Client: The target is a Veillonella oxidoreductase of the short chain dehydrogenase/reductase family. Its site combines an open strand edge, which offers backbone hydrogen bonds, with greasy helices bordered by charges. How can a 76-residue minibinder cover both?

Target: MNRKIFVTGATSGIGLECARAFAQDGDNVLIAGRRADRLAAIKEDFEQQYGIRVDTLVLDVSKREDVDAKVKPAIEAFGGIDVLVNNAGLAQGLDPFQDSTVEDAVTMINTNVLGLLYVTKAVLPFMIE

Starting binder: SSNREKKIIIIGYAGLPPSEVIIDAKGKTEKEVIDILLKEKKKGVKRYKEKVSSPKLKEAAQKEIELLEKLIKANQ

Folding the sequences together gives this model.
């Protein structure tokens, strides 16, 4: 039976690579990100190449209200979650922010930590017993 | 069914090579899973802070550690 994998930050980088690896193994994937056009392109590509189900979710993990409104209905439509991949969007560290101010870097870190927490709390009821 | 393994994987900036944390959620309470998640994230940020040379990035990482300490305490 195919596993159900939820990947945040799935439209590029390590998140996309994670989603691809699960799809190659025959798992169904729920991919989330901010860019609807990129999600749609990945869905079409993965379904054609790997023959698995891809659901998409346009989601800003930094916005608690967006997570609260969208994540549970998406999991219900997808049929549950076996693996949650929290890609915090900073898997490569803070290198993209080397030219920003300390305050901007701290804001992005705090947003990323809180986003991780928001998503995990929304998904956990589908995963714990 | 209820016998499936349930895993939470966190892709973080714990240094080079990139590291991941795997949390087995099955059989745990929400409080237990969140405690593990926050503590593992804190470990990763500490390793990142030790590895970066930029004082700006060290300061940002230290602020994140302080946030995580507050969240860990609040989850107790």
């Amino acid at each position: 039976m195919n596993r159900k994998i939820f990947v945040t930050g799935a439209t590029s980088g390590i998140g996309l690579e994670c989603a691809r690896a699960f799809a190659q193994d025959g798992d169904n994937v729920l991919i989330a990100g901010r860019r609807a056009d990129r999600l749609a392109a990945i869905k079409e590509d993965f379904e054609q190449q790997y023959g698995i189900r891809v659901d998409t979710l346009v989601l800003d993990v930094s916005k608690r209200e967006d997570v609260d409104a969208k994540v549970k209905p998406a999991i219900e439509a997808f049929g549950g979650i076996d693996v949650l991949v929290n890609n915090a969007g900073l898997a490569q560290g803070l290198d993209p922010f080397q030219d920003s101010t300390v305050e901007d870097a701290v804001t992005m870190i705090n947003t990323n930590v809180l986003g991780l927490l928001y998503v995990t709390k929304a998904v956990l009821p589908f995963m714990i017993e | 069914s209820s016998n499936r393994e349930k895993k939470i994987i966190i892709i973080g900036y714990a240094g080079l090579p990139p590291s991941e944390v795997i949390i087995d959620a099955k059989g745990k309470t929400e409080k237990e899973v969140i405690d593990i998640l926050l503590k593992e994230k804190k470990k990763g940020v500490k390793r990142y802070k030790e590895k970066v040379s930029s004082p700006k990035l060290k300061e940002a990482a230290q602020k994140e550690i302080e946030l995580l300490e507050k969240l860990i305490k609040a989850n107790q």

Consultant: Every structure here, and every gain, loss or tie, is a computed estimate, not a measurement. Substitutions are in the binder, and the residues they touch are the target's. Each mutant is compared with the reference, the best design so far.

Client: Binder Ile11, just past the first strand, rests on Ile14 and Val85 and pairs with Asn86's backbone. Does I11L favour or disfavour complex formation?

Consultant: Neither, by prediction. Leucine keeps those contacts and adds Asn87, apparently a fair exchange between similar hydrophobes.

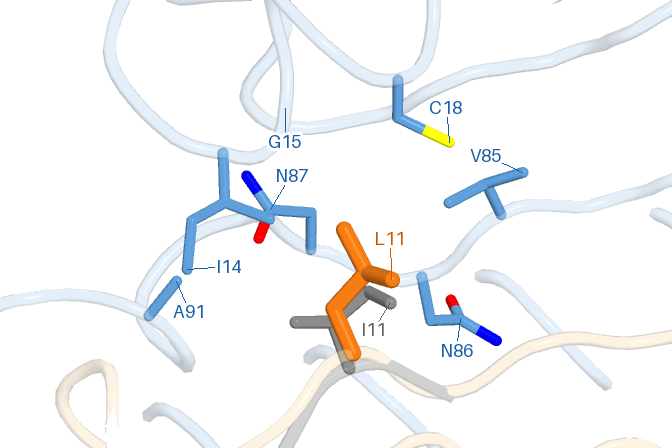
I11L near target Ile14, Val85 and Asn86, with the old side chain gray, the new one orange and target residues blue. Each close-up shows one of several predicted models, with close polar atoms joined by dashes; only those that persist from model to model count as bonds in the text.

Client: Binder loop residue Gly12 grazes Leu90. Is G12Y predicted to improve on the reference?

Consultant: No, it is roughly equal. The ring finds no lasting partner, which may explain the tie.

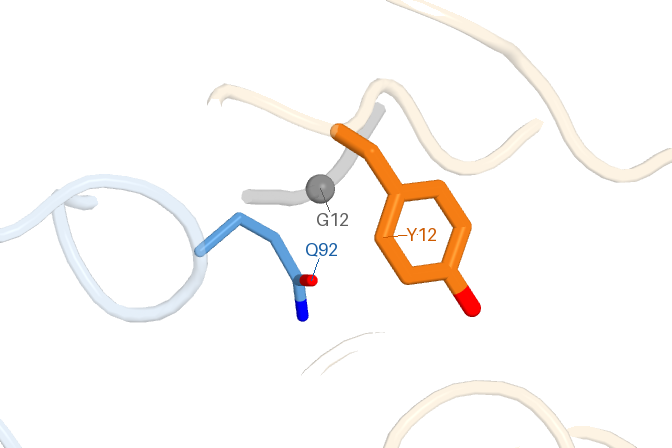
G12Y with target Gln92.

Client: Lys56, in the binder's second helix, lies against Gln98, Ser100 and Val102, hydrogen bonding to the backbone of the first two. Is K56H a poorer binder?

Consultant: No, an equivalent one in the model. Histidine keeps both bonds and adds one to Phe97's backbone, so lysine itself seems dispensable.

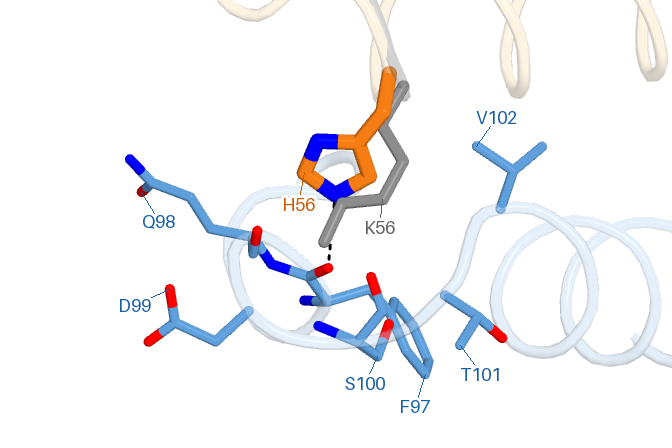
K56H beside target Phe97, Gln98, Ser100 and Val102.

Client: Besides Ile11, take binder Leu57, which has no steady partner, and Leu71, which touches Leu117. Would I11V+L57F+L71R leave binding unaffected?

Consultant: No, predicted binding drops, and the binder shifts. Phe57 reaches Leu94 and Phe97, but Val11 only brushes Asn86, and Arg71 trades Leu117 for a hydrogen bond to Asn110. Lost hydrophobic contact could be responsible, though no substitution is isolated.

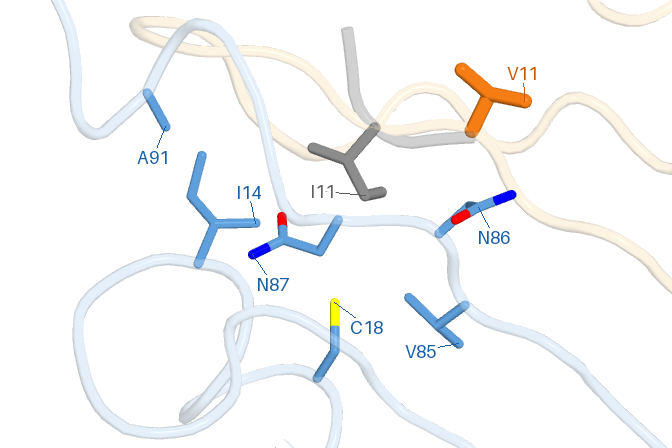
I11V near target Ile14, Val85 and Asn86.

Client: In the binder's loops, Ala14 has no steady contact and Ala25 skims Leu124, Met127 and Ile128. Does I11L+A14P+A25V tighten or loosen the modelled complex?

Consultant: It tightens it and becomes the reference. Leu11 adds Cys18 and Asn87, while Val25 settles against Met127 and Ile128. Pro14 has no steady partner but may stiffen its loop. Since I11L alone ties, the gain probably needs at least one of the others.

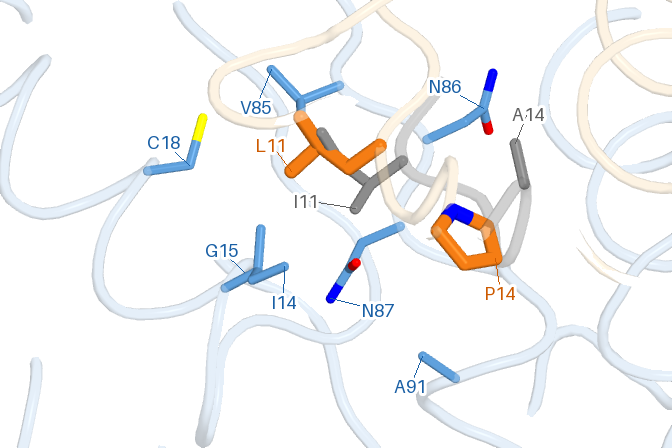
I11L and A14P, with target Ile14, Cys18, Val85 and Asn87.

Client: Binder Ile9 covers Val83 and Val85, Ile34 in the first helix meets Leu117, Thr120 and Leu124, and Lys56 bonds to Ser100. Does I9T+I34F+K56R favour complex formation?

Consultant: It is predicted to disfavour it. Phe34 adds Lys121, and Arg56 adds Gln98 and Val102. Thr9 keeps the strand pairing but loses Val83. A polar group on that greasy surface is one plausible cost.

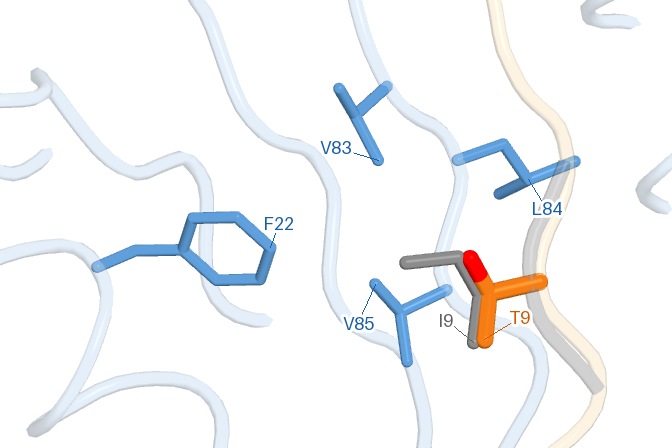
I9T beside target Val83, Leu84 and Val85.

Client: Binder Gly12 now lacks a steady contact. Is G12Q a predicted improvement?

Consultant: No, about level. Glutamine only grazes Leu90 and, like tyrosine, seems to find little to grip.

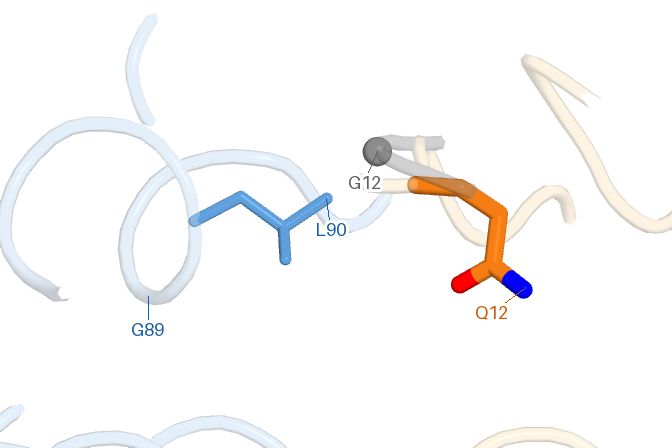
G12Q with target Gly89 and Leu90.

Client: Binder Lys28 brushes Ile128, Ala60 brushes Ile109, and Ile34 sits on the Leu117 and Leu124 patch. Is K28P+I34S+A60P a poorer binder?

Consultant: Yes, far poorer by prediction, and the model cannot place it reliably. Serine removes a hydrophobic side chain and proline at 60 could break the second helix, but both explanations are conjecture.

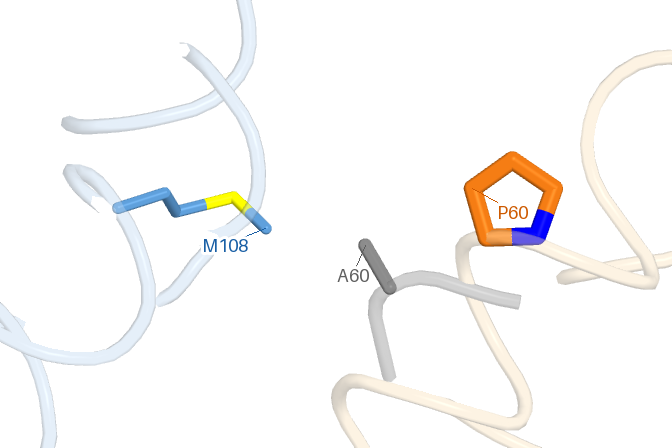
A60P near target Met108, with the mutant laid onto the earlier design's pose.

Client: Glu30, in the binder's first helix, forms a salt bridge with Lys121 and touches Leu124. Would E30D leave binding unaffected?

Consultant: No, computed binding falls. Aspartate keeps Leu124 but loses the bridge, probably because it is one carbon shorter.

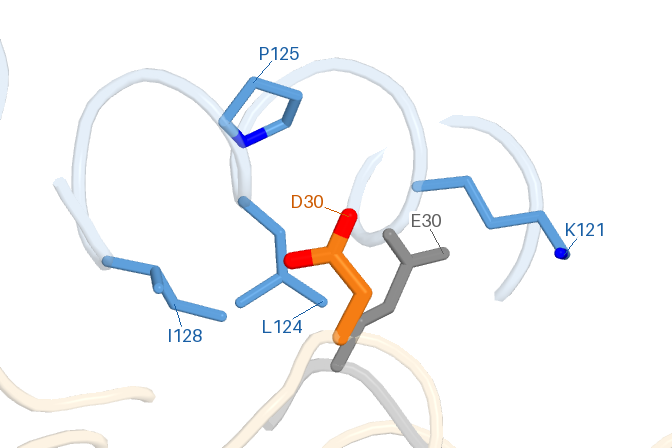
E30D with target Lys121 and Leu124.

Client: Binder Val33 touches Leu124, Leu67 touches Val113 and Leu114, and Leu57 has no steady partner. Does V33F+L57R+L67F tighten or loosen the modelled complex?

Consultant: It loosens it greatly. Yet Phe33 adds Thr120, Phe67 adds Asn110, and Arg57 forms a salt bridge with Asp95. Binder Leu71 loses Leu117, so the rings may disturb the helices' fit, but the contacts hardly explain so large a fall.

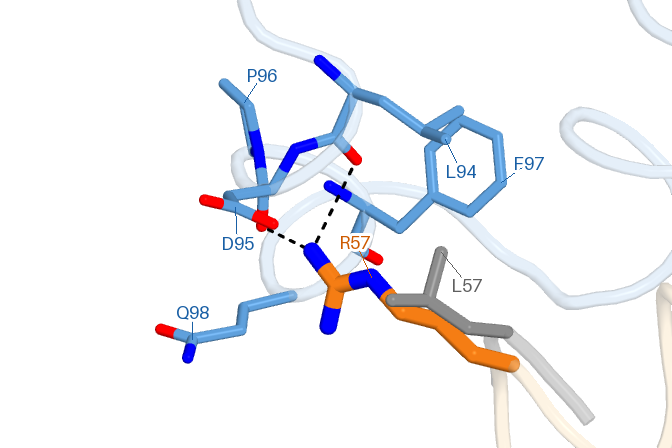
L57R beside target Leu94 and Asp95.

Client: Binder Leu71 lies on Leu117, late in the second helix. Does L71E favour or disfavour complex formation?

Consultant: Neither, as modelled. Glutamate still touches Leu117, perhaps through its methylenes. Binder Glu30 loses its salt bridge here too, so that loss may not be the whole story for E30D.

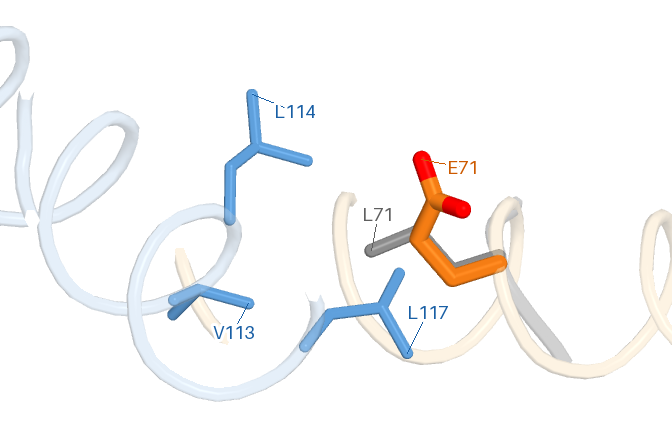
L71E near target Val113, Leu114 and Leu117.

Client: Binder Leu11 contacts Ile14, Cys18, Val85 and Asn87, loop residue Ser54 has no steady partner, and Glu64 touches Val113. Is L11V+S54N+E64L a predicted improvement?

Consultant: No, a step backward. Leu64 adds Ile109 and Asn54 grazes Gln98, but Val11 loses Cys18 and Val85. Valine may be too short.

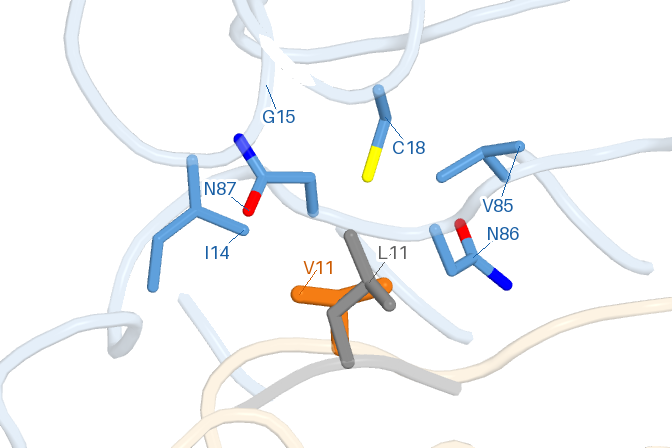
L11V with target Ile14, Cys18, Val85 and Asn87.

Client: Binder Arg4 forms a salt bridge with Asp82 and contacts Met1 and Asn2, near the like charge of Lys4. Binder Leu68 touches Val113. Is R4T+L11V+L68K a poorer binder?

Consultant: Yes, much poorer in the model. Thr4 touches Asp82 without the bridge, Val11 again loses Cys18 and Val85, and Lys68 brings a charge against Val113. All three could contribute.

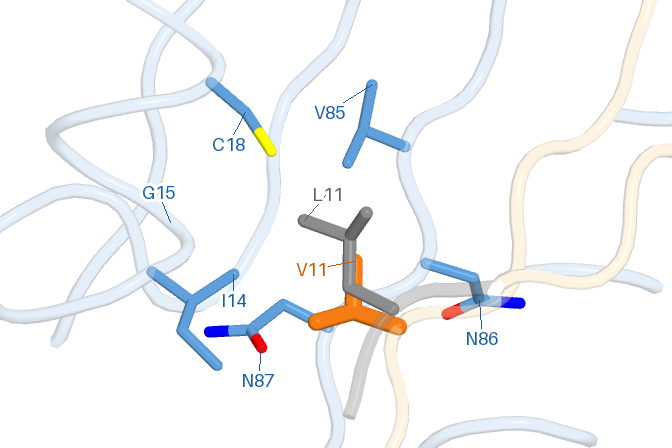
L11V near target Cys18, Val85 and Asn86.

Client: Binder Ser54, just before the second helix, holds nothing steadily. Would S54V leave binding unaffected?

Consultant: No, predicted binding rises, making this the reference. Valine merely brushes Pro96, but binder Lys41 gains Val113 and binder Lys56 forms a salt bridge with Glu103. The benefit may be indirect, through how the helices sit.

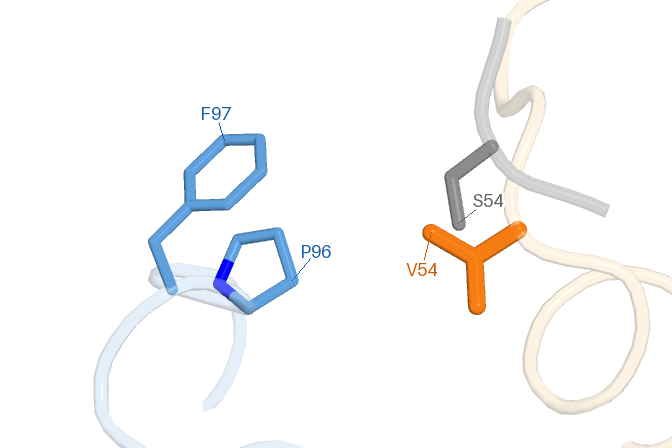
S54V beside target Pro96 and Phe97.

Client: Leu38, in the binder's first helix, skims Leu117. Does L38K tighten or loosen the modelled complex?

Consultant: It loosens it. Lysine lies against Leu117, while binder Ile34 and Leu71 both lose that contact. A charged side chain seems to displace better hydrophobic partners.

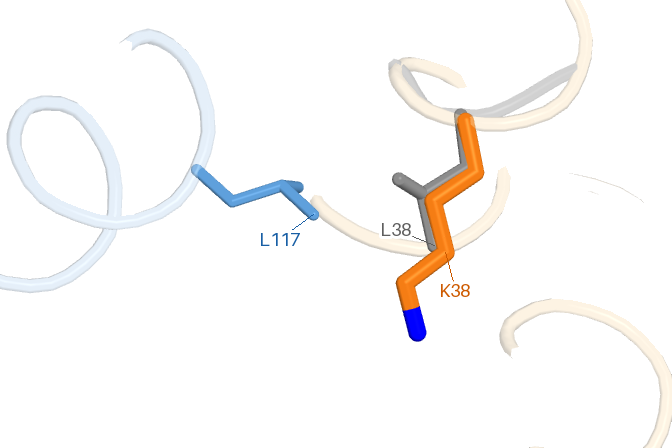
L38K with target Leu117.

Client: Binder Gly12 now grazes Ile14, Thr29 grazes Ile128, and Lys43 has no steady contact. Does G12Q+T29S+K43A favour complex formation?

Consultant: It disfavours it, by prediction. Gln12 brushes Leu90, Ser29 still brushes Ile128, and Ala43 has no partner. Elsewhere, binder Lys41 loses Asn112 and Val113, and binder Tyr48 loses Ile109. G12Q alone ties with the previous reference, so the other two may be disturbing the first helix.

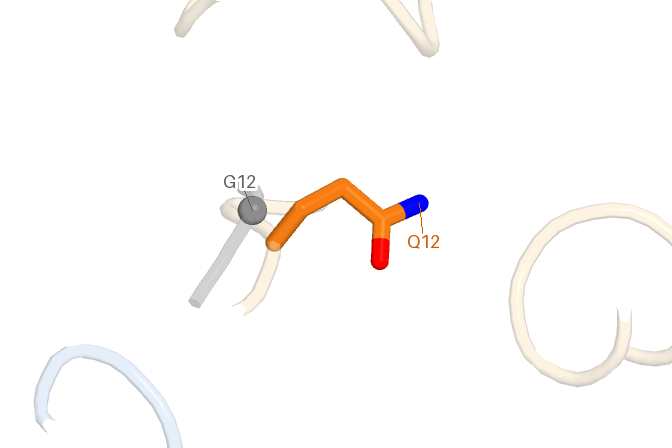
G12Q, with no target residue close enough to be drawn.

Client: Which design comes out best?

Consultant: The one carrying I11L+A14P+A25V+S54V, with a confidently modelled interface and better predicted binding than the start.

Its sequence: SSNREKKIIILGYPGLPPSEVIIDVKGKTEKEVIDILLKEKKKGVKRYKEKVSVPKLKEAAQKEIELLEKLIKANQ

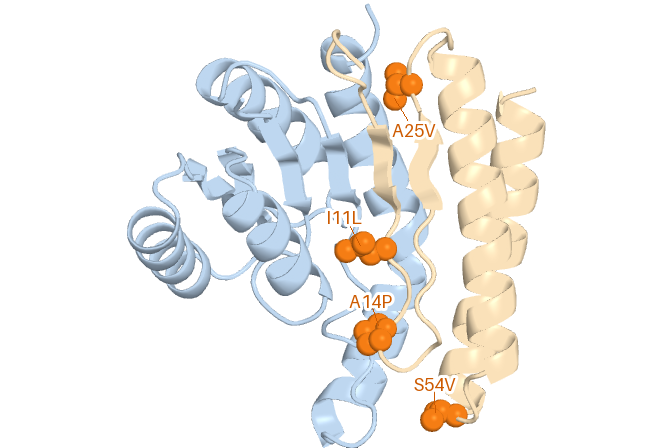
The final complex, target pale blue and binder pale orange, with side chains that differ from the start as orange spheres.

Client: What does this target want from a binder?

Consultant: The predictions favour backbone pairing from binder positions 7, 9 and 11 to target Asp82, Leu84 and Asn86, with isoleucines at 8 and 9 and leucine or isoleucine at 11. Aliphatic side chains at binder 25, 33, 34, 37, 67 and 68 cover the target's helical face from Val113 to Ile128. At the margins, the best design pairs binder Arg4, Glu30 and Lys56 with target Asp82, Lys121 and Glu103. Valine is favoured over serine at binder 54, while 12, 56 and 71 tolerate some change.

The predictions argue against aspartate at binder 30 and lysine at 38. On weaker evidence from combined substitutions, they also discourage valine at 11, polar residues at 9 or 34, proline within a helix, and bulky rings at 33 and 67.